Biochemist: The site on this bacterial sulfurtransferase is largely helical and mixes acidic, basic and aromatic side chains. How can a nanobody cover the greasy parts while accommodating the charges?

The target: MSFSYNGRVFLTDSEGFLLNKDEWSENLMLFMAQNLGLTLTEQHKIVIYEVRAYYKEYATTPAMRVLITTLKKKGHTDLASSVTLARLFPDGAAKTAAKLAGLPKPVKCI

The starting nanobody: QVQLVESGGGLVQAEGSLRLSCLVSGDISYTYLLGWYRQAPGKQREFVARINVFGTTFYADSVRGRFTISKDNSKKTLYLQMGSLQPEDTAVYYCRLLSYGDYWGQGTQVTVSS

The predicted pose of the binder on its target:
């Protein structure tokens, strides 16, 4: 699968996850969010960037339980609940944050 | 490229004070938060304090009321004023900048003797 942005073609899997994570940019993130009908606030961006930081450290994308634990450990107690994350990302926080972070889909066993 | 350099650590007696500084250098187009984290021997790194781009501050419960985070944008410097220090505050303190990338300093040792 693919999409076009600023005259460039970006390859994705069948669910819209970016295949080349090194092509990610903040502007591309905003474009992908717009296509999902999601307006990113500071709180959304903190979650997405903490997912990117997690991937840089562990080379894997956090599933929901790990995302909540990570947010707590990083001092984001205001974001670290399933209720808050569901409000920010109605279609699933771990999956949507990973997609907007330009990272692989979270795996259940990791 | 972004670099963070901490300074101001050292040995201090219990109930004493220290001020940590973190100089931020390099090209930064946007910063979502600056923060301090610490790692005591044998423990995982833990959150201490953060300040967002609007100046809103957040503290771990263990340091609330004793520590004050602040920043000086003109000097590109993040500060941690630590008061009423206890031996449990002994740790390596790390400065963090979160933007489109995640940047950490090398750490500065704080040792609080009883």
């Amino acid at each position: 699968m693919s999409f076009s942005y600023n005259g460039r073609v970006f390859l994705t899997d069948s669910e819209g996850f970016l295949l080349n994570k090194d092509e990610w940019s903040e502007n591309l993130m905003l474009f992908m969010a717009q296509n999902l009908g999601l307006t990113l606030t500071e709180q959304h961006k903190i979650v997405i960037y903490e997912v990117r930081a997690y991937y840089k450290e562990y080379a894997t994308t956090p599933a929901m339980r790990v995302l909540i634990t990570t947010l707590k450990k990083k001092g984001h107690t205001d974001l670290a609940s399933s209720v808050t994350l569901a409000r920010l990302f109605p279609d699933g926080a771990a999956k949507t944050a990973a997609k907007l972070a330009g990272l692989p889909k979270p795996v259940k066993c990791i | 490229q972004v670099q963070l350099v901490e300074s101001g650590g050292g040995l201090v007696q219990a109930e004493g004070s220290l001020r940590l500084s973190c100089l931020v250098s390099g090209d930064i187009s946007y910063t979502y938060l600056l923060g301090w984290y610490r790692q005591a021997p044998g423990k995982q790194r833990e959150f201490v304090a953060r300040i967002n781009v609007f100046g809103t501050t957040f503290y771990a419960d263990s340091v609330r009321g004793r520590f004050t985070i602040s920043k000086d944008n003109s000097k590109k410097t993040l500060y941690l004023q630590m008061g009423s220090l206890q031996p449990e505050d002994t740790a390596v303190y790390y400065c963090r900048l979160l933007s489109y990338g995640d940047y950490w300093g090398q750490g500065t040792q704080v040792t609080v003797s009883s």

Structural biologist: Every structure and outcome here is a computer model's reading of the interface, with nothing measured at the bench. Numbering is sequential along each chain, without an antibody scheme. Each trial edits the best binder so far, the parent sequence. Edited positions are always the binder's, and the residues they contact are the target's.

Biochemist: The first trial has Y to F at position 32 and R to T at position 50. In CDR1, Y32 hydrogen-bonds to E26 and lies against K45 and Y49. In CDR2, R50 bonds to the G75 backbone, touches H76 and pairs with D78. Is affinity gained or lost?

Structural biologist: Predicted affinity falls sharply, and no reliable pose emerges. Losing both the hydroxyl and the charge may be responsible.

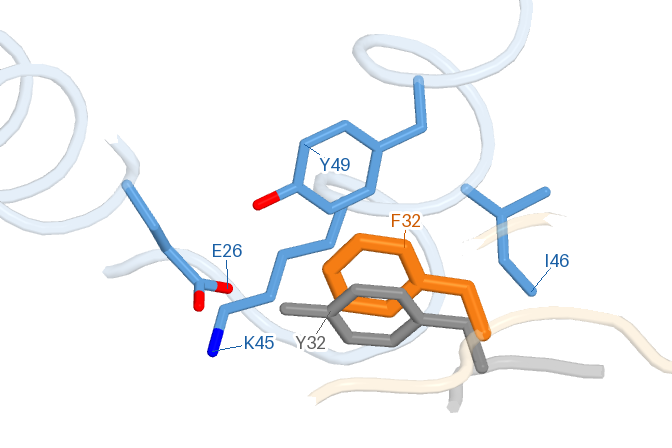
Y to F at position 32, overlaid on the parent's pose near E26, K45, I46 and Y49, with old side chains gray, new ones orange and target residues blue. In every panel, a dashed line is a polar contact in that particular model; the text counts only contacts that most of the models share.

Biochemist: Take V to F at position 53 and D to E at position 102. V53 grazes E42, while D102 in CDR3 rests on A53. Does that reduce affinity?

Structural biologist: No, predicted affinity stays about level, so the parent sequence stands. F53 finds no lasting partner. E102 keeps A53 and forms a salt bridge with K74, perhaps offset by nearby acidic E50 and E57. The binder's Y32 trades E26 for I46 and the E42 backbone, and its Y100 backbone bonds to R52.

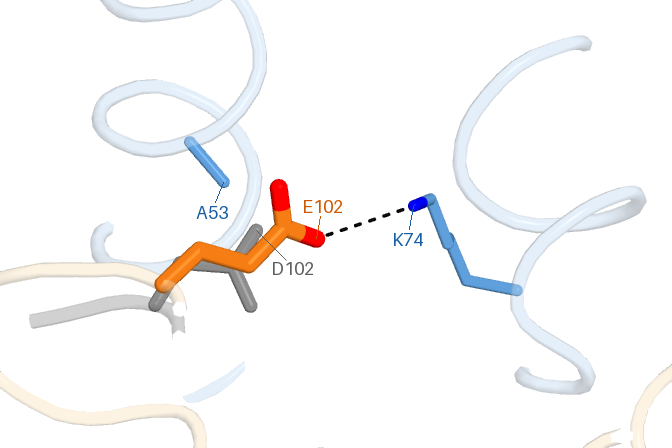
D to E at position 102, with A53 and K74.

Biochemist: Next come R to K at position 50, L to S at position 98 and Y to L at position 100. R50 holds the G75 loop; in CDR3, L98 covers Y49 and E50, and Y100 meets W24 and Y49. A step backward?

Structural biologist: Yes, predicted binding worsens greatly, with no trustworthy placement. Reduced nonpolar cover over Y49 is one possible cause.

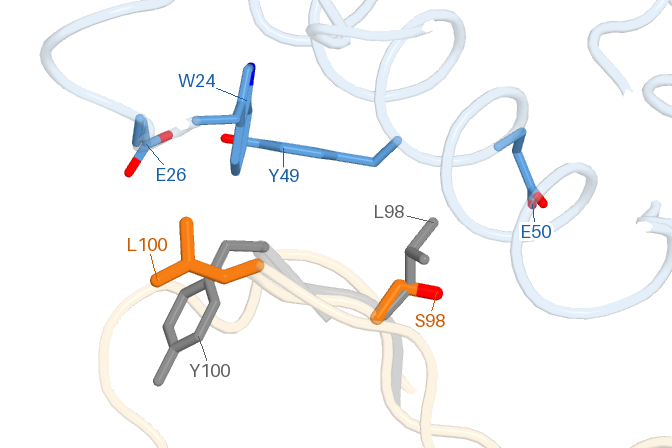
Y to L at position 100 and L to S at position 98, overlaid on the parent's pose near W24, E26, Y49 and E50.

Biochemist: Consider S to D at position 99, Y to D at position 100 and D to E at position 102. S99 brushes Y49, Y100 touches W24 and Y49, and D102 touches A53. Does this bind less well?

Structural biologist: Yes, far less well in the prediction, and the docking is uncertain. E102 is tolerated earlier, so I suspect the new acids near the target's E26.

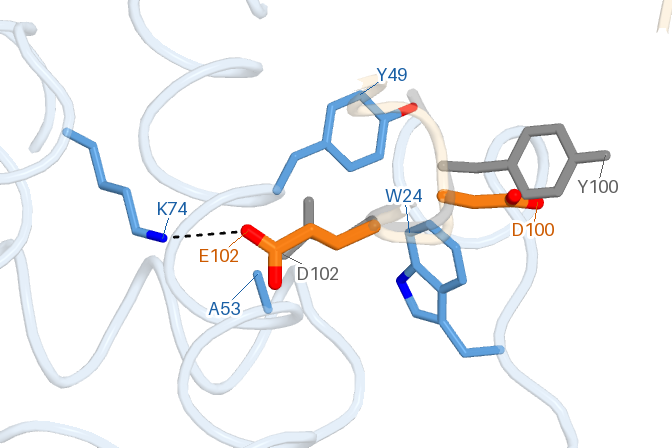
Y to D at position 100 and D to E at position 102, with W24, Y49, A53 and K74.

Biochemist: Evaluate Y to N at position 32, S to R at position 99 and Y to D at position 100. All the old residues meet Y49, the serine only lightly.

Structural biologist: Computed affinity decreases steeply, without a settled pose. Removing both rings may leave Y49 poorly covered.

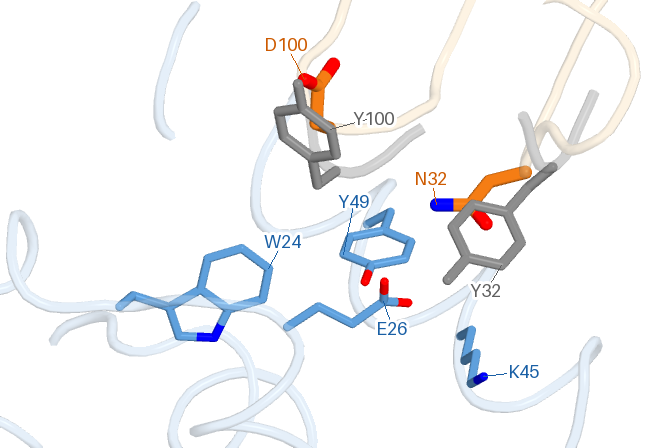
Y to N at position 32 and Y to D at position 100, overlaid on the parent's pose near W24, E26, K45 and Y49.

Biochemist: Those tyrosines also reach E26 and W24, respectively. After Y to F at position 32 and Y to G at position 100, how well does it bind?

Structural biologist: Probably much less well, and the model cannot place it. Phenylalanine lacks the hydroxyl for E26, and glycine may loosen CDR3.

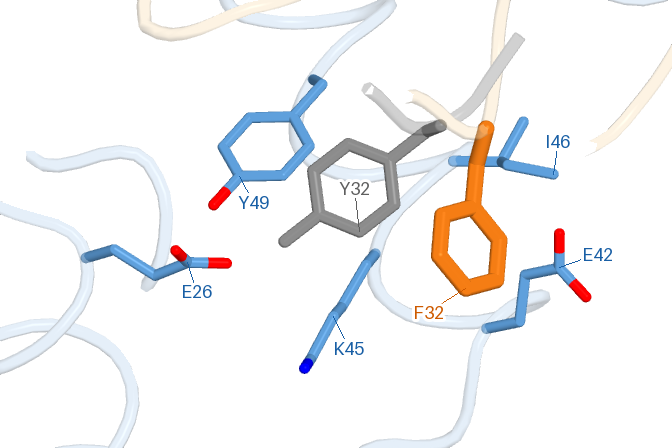
Y to F at position 32, overlaid on the parent's pose near E26, E42, K45, I46 and Y49.

Biochemist: Now F to N at position 54, Y to W at position 100 and D to Y at position 102. The old residues skim E42, lean on W24 and Y49, and touch A53, respectively. Gain or loss?

Structural biologist: A large predicted loss, with no dependable geometry. Bulkier CDR3 side chains might crowd the target helix.

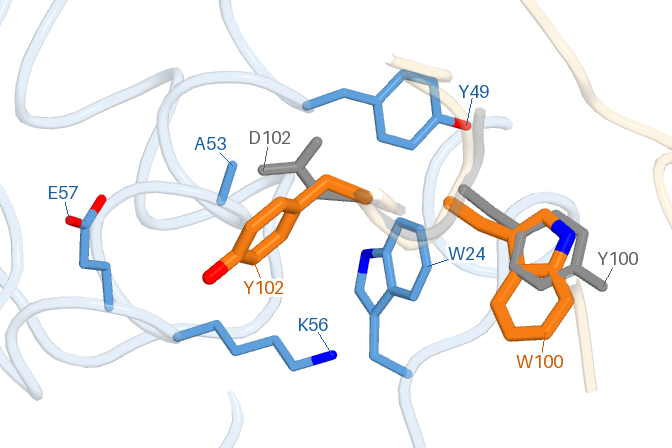
Y to W at position 100 and D to Y at position 102, with W24, Y49, A53, K56 and E57.

Biochemist: Try L to T at position 33, F to Y at position 58 and Y to D at position 100. L33 grazes H76, F58 has no stable partner, and Y100 meets W24 and Y49. Is affinity reduced?

Structural biologist: Yes, severely in the model, which leaves the pose unresolved. Aspartate may be costly to shield from water beside those rings.

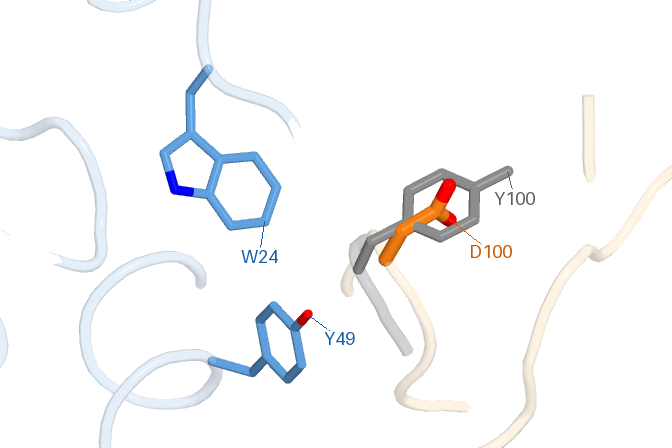
Y to D at position 100, overlaid on the parent's pose near W24 and Y49.

Biochemist: What about L to G at position 98, Y to D at position 100 and G to R at position 101? L98 and Y100 share Y49, while G101 has no regular contact. Is that a step backward?

Structural biologist: Yes, a long one for predicted binding, with no credible pose. Moving a glycine could reshape the loop as its nonpolar surface disappears.

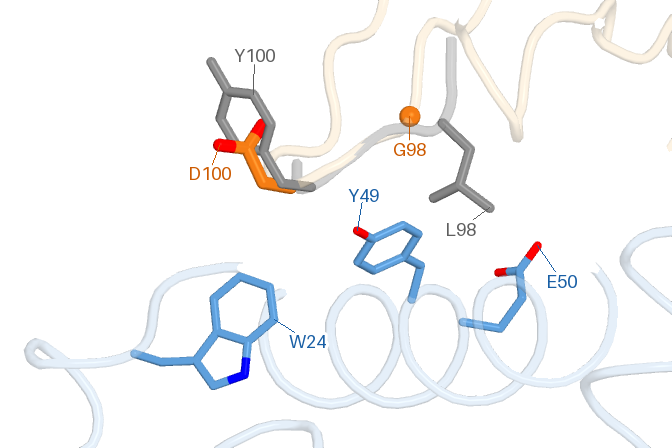
Y to D at position 100 and L to G at position 98, with W24, Y49 and E50.

Biochemist: Then Y to N at position 32, S to L at position 99 and D to H at position 102. Y32 bonds to E26, S99 skims Y49 and D102 touches A53. Does it bind less well?

Structural biologist: Yes, it is expected to bind far less well. With the placement uncertain, contacts cannot tell us why.

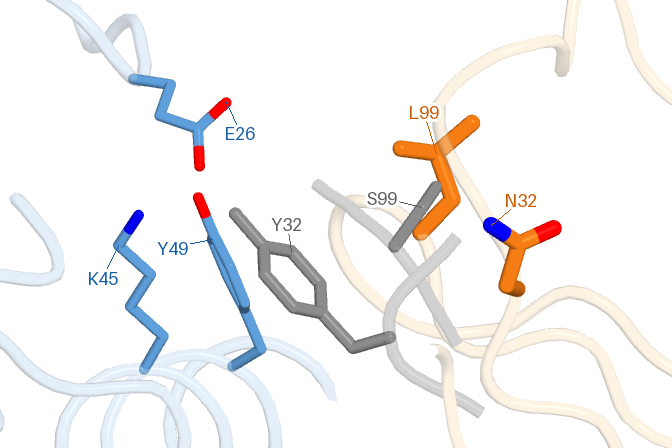
Y to N at position 32 and S to L at position 99, overlaid on the parent's pose near E26, K45 and Y49.

Biochemist: Assess Y to A at position 32, R to A at position 50 and F to M at position 54. Y32 bonds to E26, R50 pairs with D78, and F54 brushes E42.

Structural biologist: Predicted affinity decreases, though less drastically. A32 retains only Y49, A50 and M54 lack lasting contacts, and the binder's V53 settles against E42. The lost polar bonds plausibly contribute.

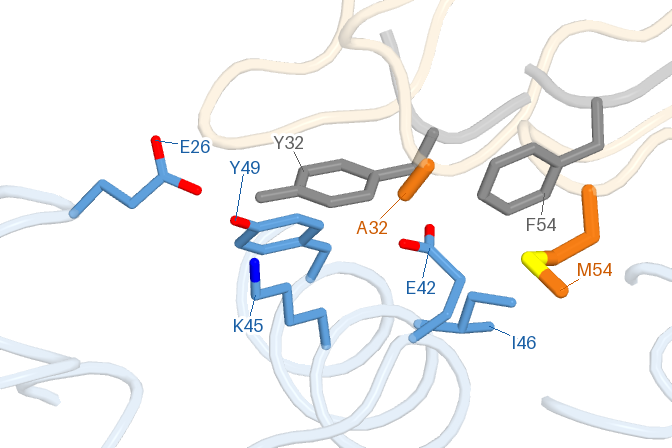
Y to A at position 32 and F to M at position 54, with E26, E42, K45, I46 and Y49.

Biochemist: Y32, S99 and Y100 surround the target's Y49. How does it bind after Y to D at position 32, S to Y at position 99 and Y to L at position 100?

Structural biologist: Probably far worse, and no convincing complex forms. D32 might repel E26, its former partner.

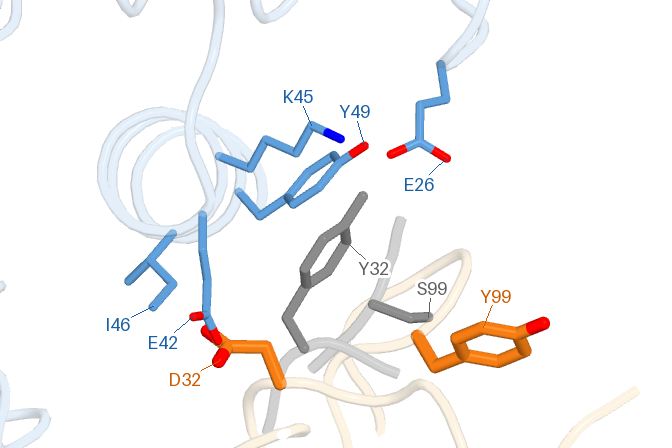
Y to D at position 32 and S to Y at position 99, overlaid on the parent's pose near E26, E42, K45, I46 and Y49.

Biochemist: Next, R to N at position 50, F to K at position 54 and S to R at position 99. R50 holds G75, H76 and D78, while F54 grazes E42 and S99 grazes Y49. Is affinity gained or lost?

Structural biologist: It gains predicted affinity, and this becomes the parent sequence. N50 hydrogen-bonds to the K74 backbone, a bond the binder's Y37 loses. R99 forms a salt bridge with E26, and K54 has no persistent partner. Either new bond could help, but neither is isolated.

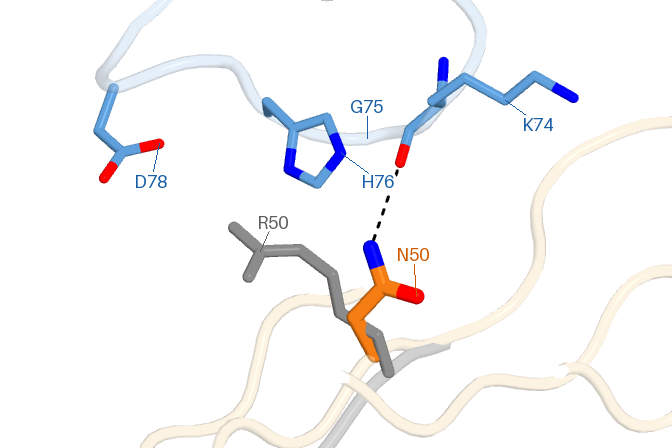
R to N at position 50, with K74, G75, H76 and D78.

Biochemist: Here L98 covers Y49 and E50, and Y100 only skims W24, Y49 and R52. Do L to F at position 98 and Y to F at position 100 reduce affinity?

Structural biologist: Yes, heavily by prediction, leaving no reliable pose. A rigid ring may fit poorly in leucine's space.

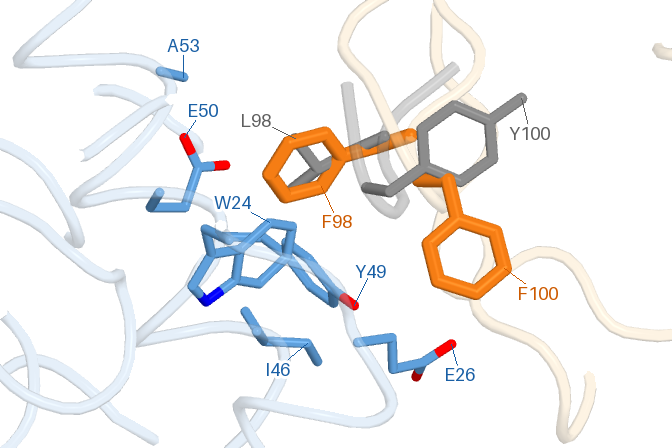
L to F at position 98 and Y to F at position 100, with W24, E26, I46, Y49, E50 and A53.

Biochemist: Would N to D at position 50 and Y to D at position 100 be a step backward? N50 bonds to the K74 backbone, and Y100 brushes W24, Y49 and R52.

Structural biologist: Yes, modelled binding worsens greatly, and the docking is doubtful. Aspartate lacks asparagine's hydrogen-bond donor, and both new acids may face target acids.

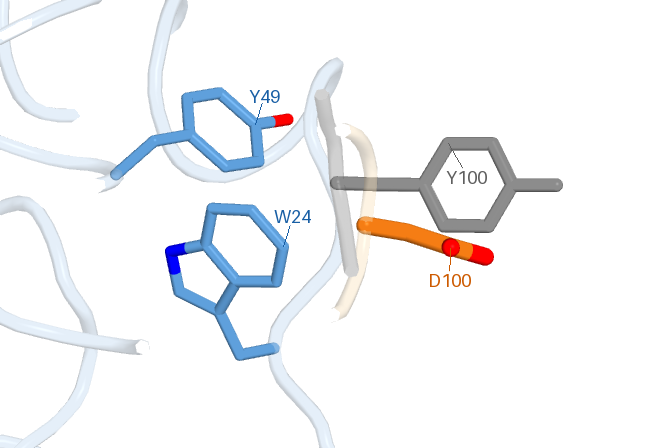
Y to D at position 100, with W24 and Y49.

Biochemist: Take R to K at position 96 and Y to E at position 100. R96 pairs with E50 near the like-charged K74, and Y100 has those same light contacts. Does it bind less well?

Structural biologist: Yes, predicted binding is plainly weaker. Yet K96 keeps the same neighbors, E100 touches W24 and bonds through its backbone to R52, and the binder's D102 pairs with K56. These contacts do not explain the decline.

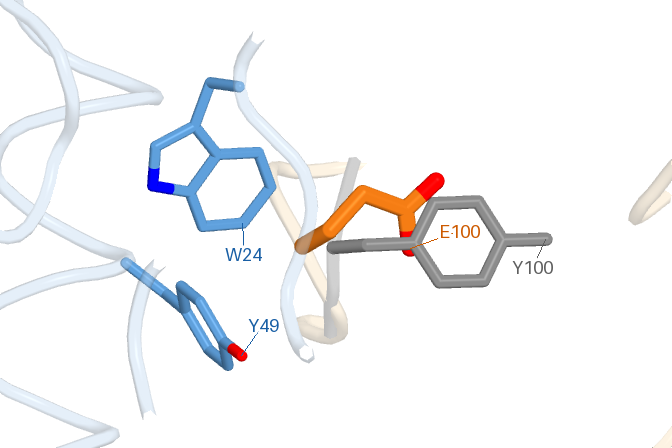
Y to E at position 100, with W24 and Y49.

Biochemist: Evaluate F to N at position 58 and R to F at position 99. F58 now rests against D78, and R99 pairs with E26.

Structural biologist: Computed affinity decreases greatly. N58 bonds to the G75 backbone, and F99 just grazes Y49. The binder's Y32 bonds to K45 and its Y37 to the K74 backbone, but N50 loses its bond to K74 and D102 its backbone bond to K56. That reshuffling may be the cost.

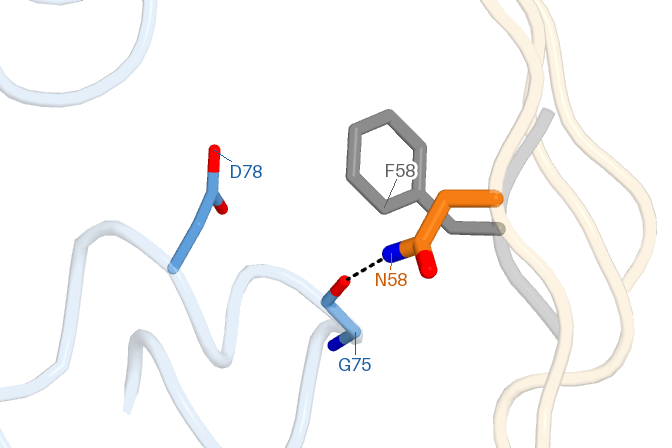
F to N at position 58, with G75 and D78.

Biochemist: R99 pairs with E26, and Y100 skims W24, Y49 and R52. After R to S at position 99 and Y to T at position 100, how well does it bind?

Structural biologist: Probably far better, making this the parent sequence. S99 gives up the salt bridge and brushes Y49, while T100 nestles against W24, E26 and Y49. The binder's T31 gains Y49, and its L33 leaves H76. Compact, branched threonine may seat the loop better, though the edits act together.

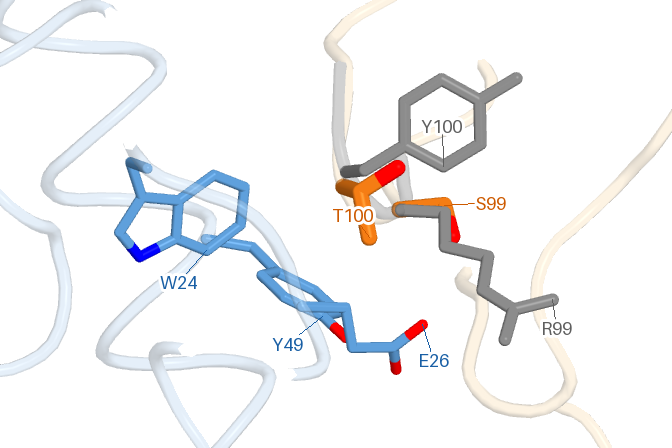
Y to T at position 100 and R to S at position 99, with W24, E26 and Y49.

Biochemist: Which design is best overall?

Structural biologist: That last one, carrying N50, K54 and T100, with position 99 back to serine. It has a confidently modelled interface and is predicted to bind far better than the start.

The final nanobody: QVQLVESGGGLVQAEGSLRLSCLVSGDISYTYLLGWYRQAPGKQREFVANINVKGTTFYADSVRGRFTISKDNSKKTLYLQMGSLQPEDTAVYYCRLLSTGDYWGQGTQVTVSS

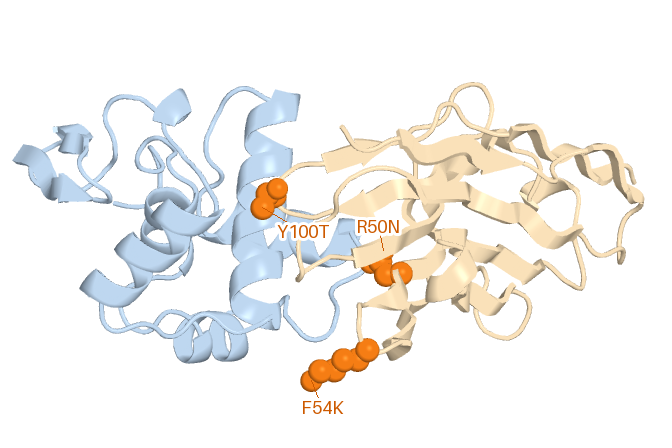
The whole final complex, target pale blue and binder pale orange, with side chains that differ from the start as orange spheres.

Biochemist: So what does this target want?

Structural biologist: The predictions favor close packing around the target's Y49, from the binder's T31, L98 and a small, neutral T100. The binder's R96 supplies a positive charge for E50, and its D102 meets A53 and K56. Its amides N50 and N52 bond to the K74 backbone and E42, while its aromatic Y37, F47 and F58 cover K74, G75 and D78.

The predictions disfavor variants with an acid at binder position 100 or a replacement for Y32 or L98, although those edits always come with others. They also caution against chasing salt bridges, since the best design gives up those to D78 and E26.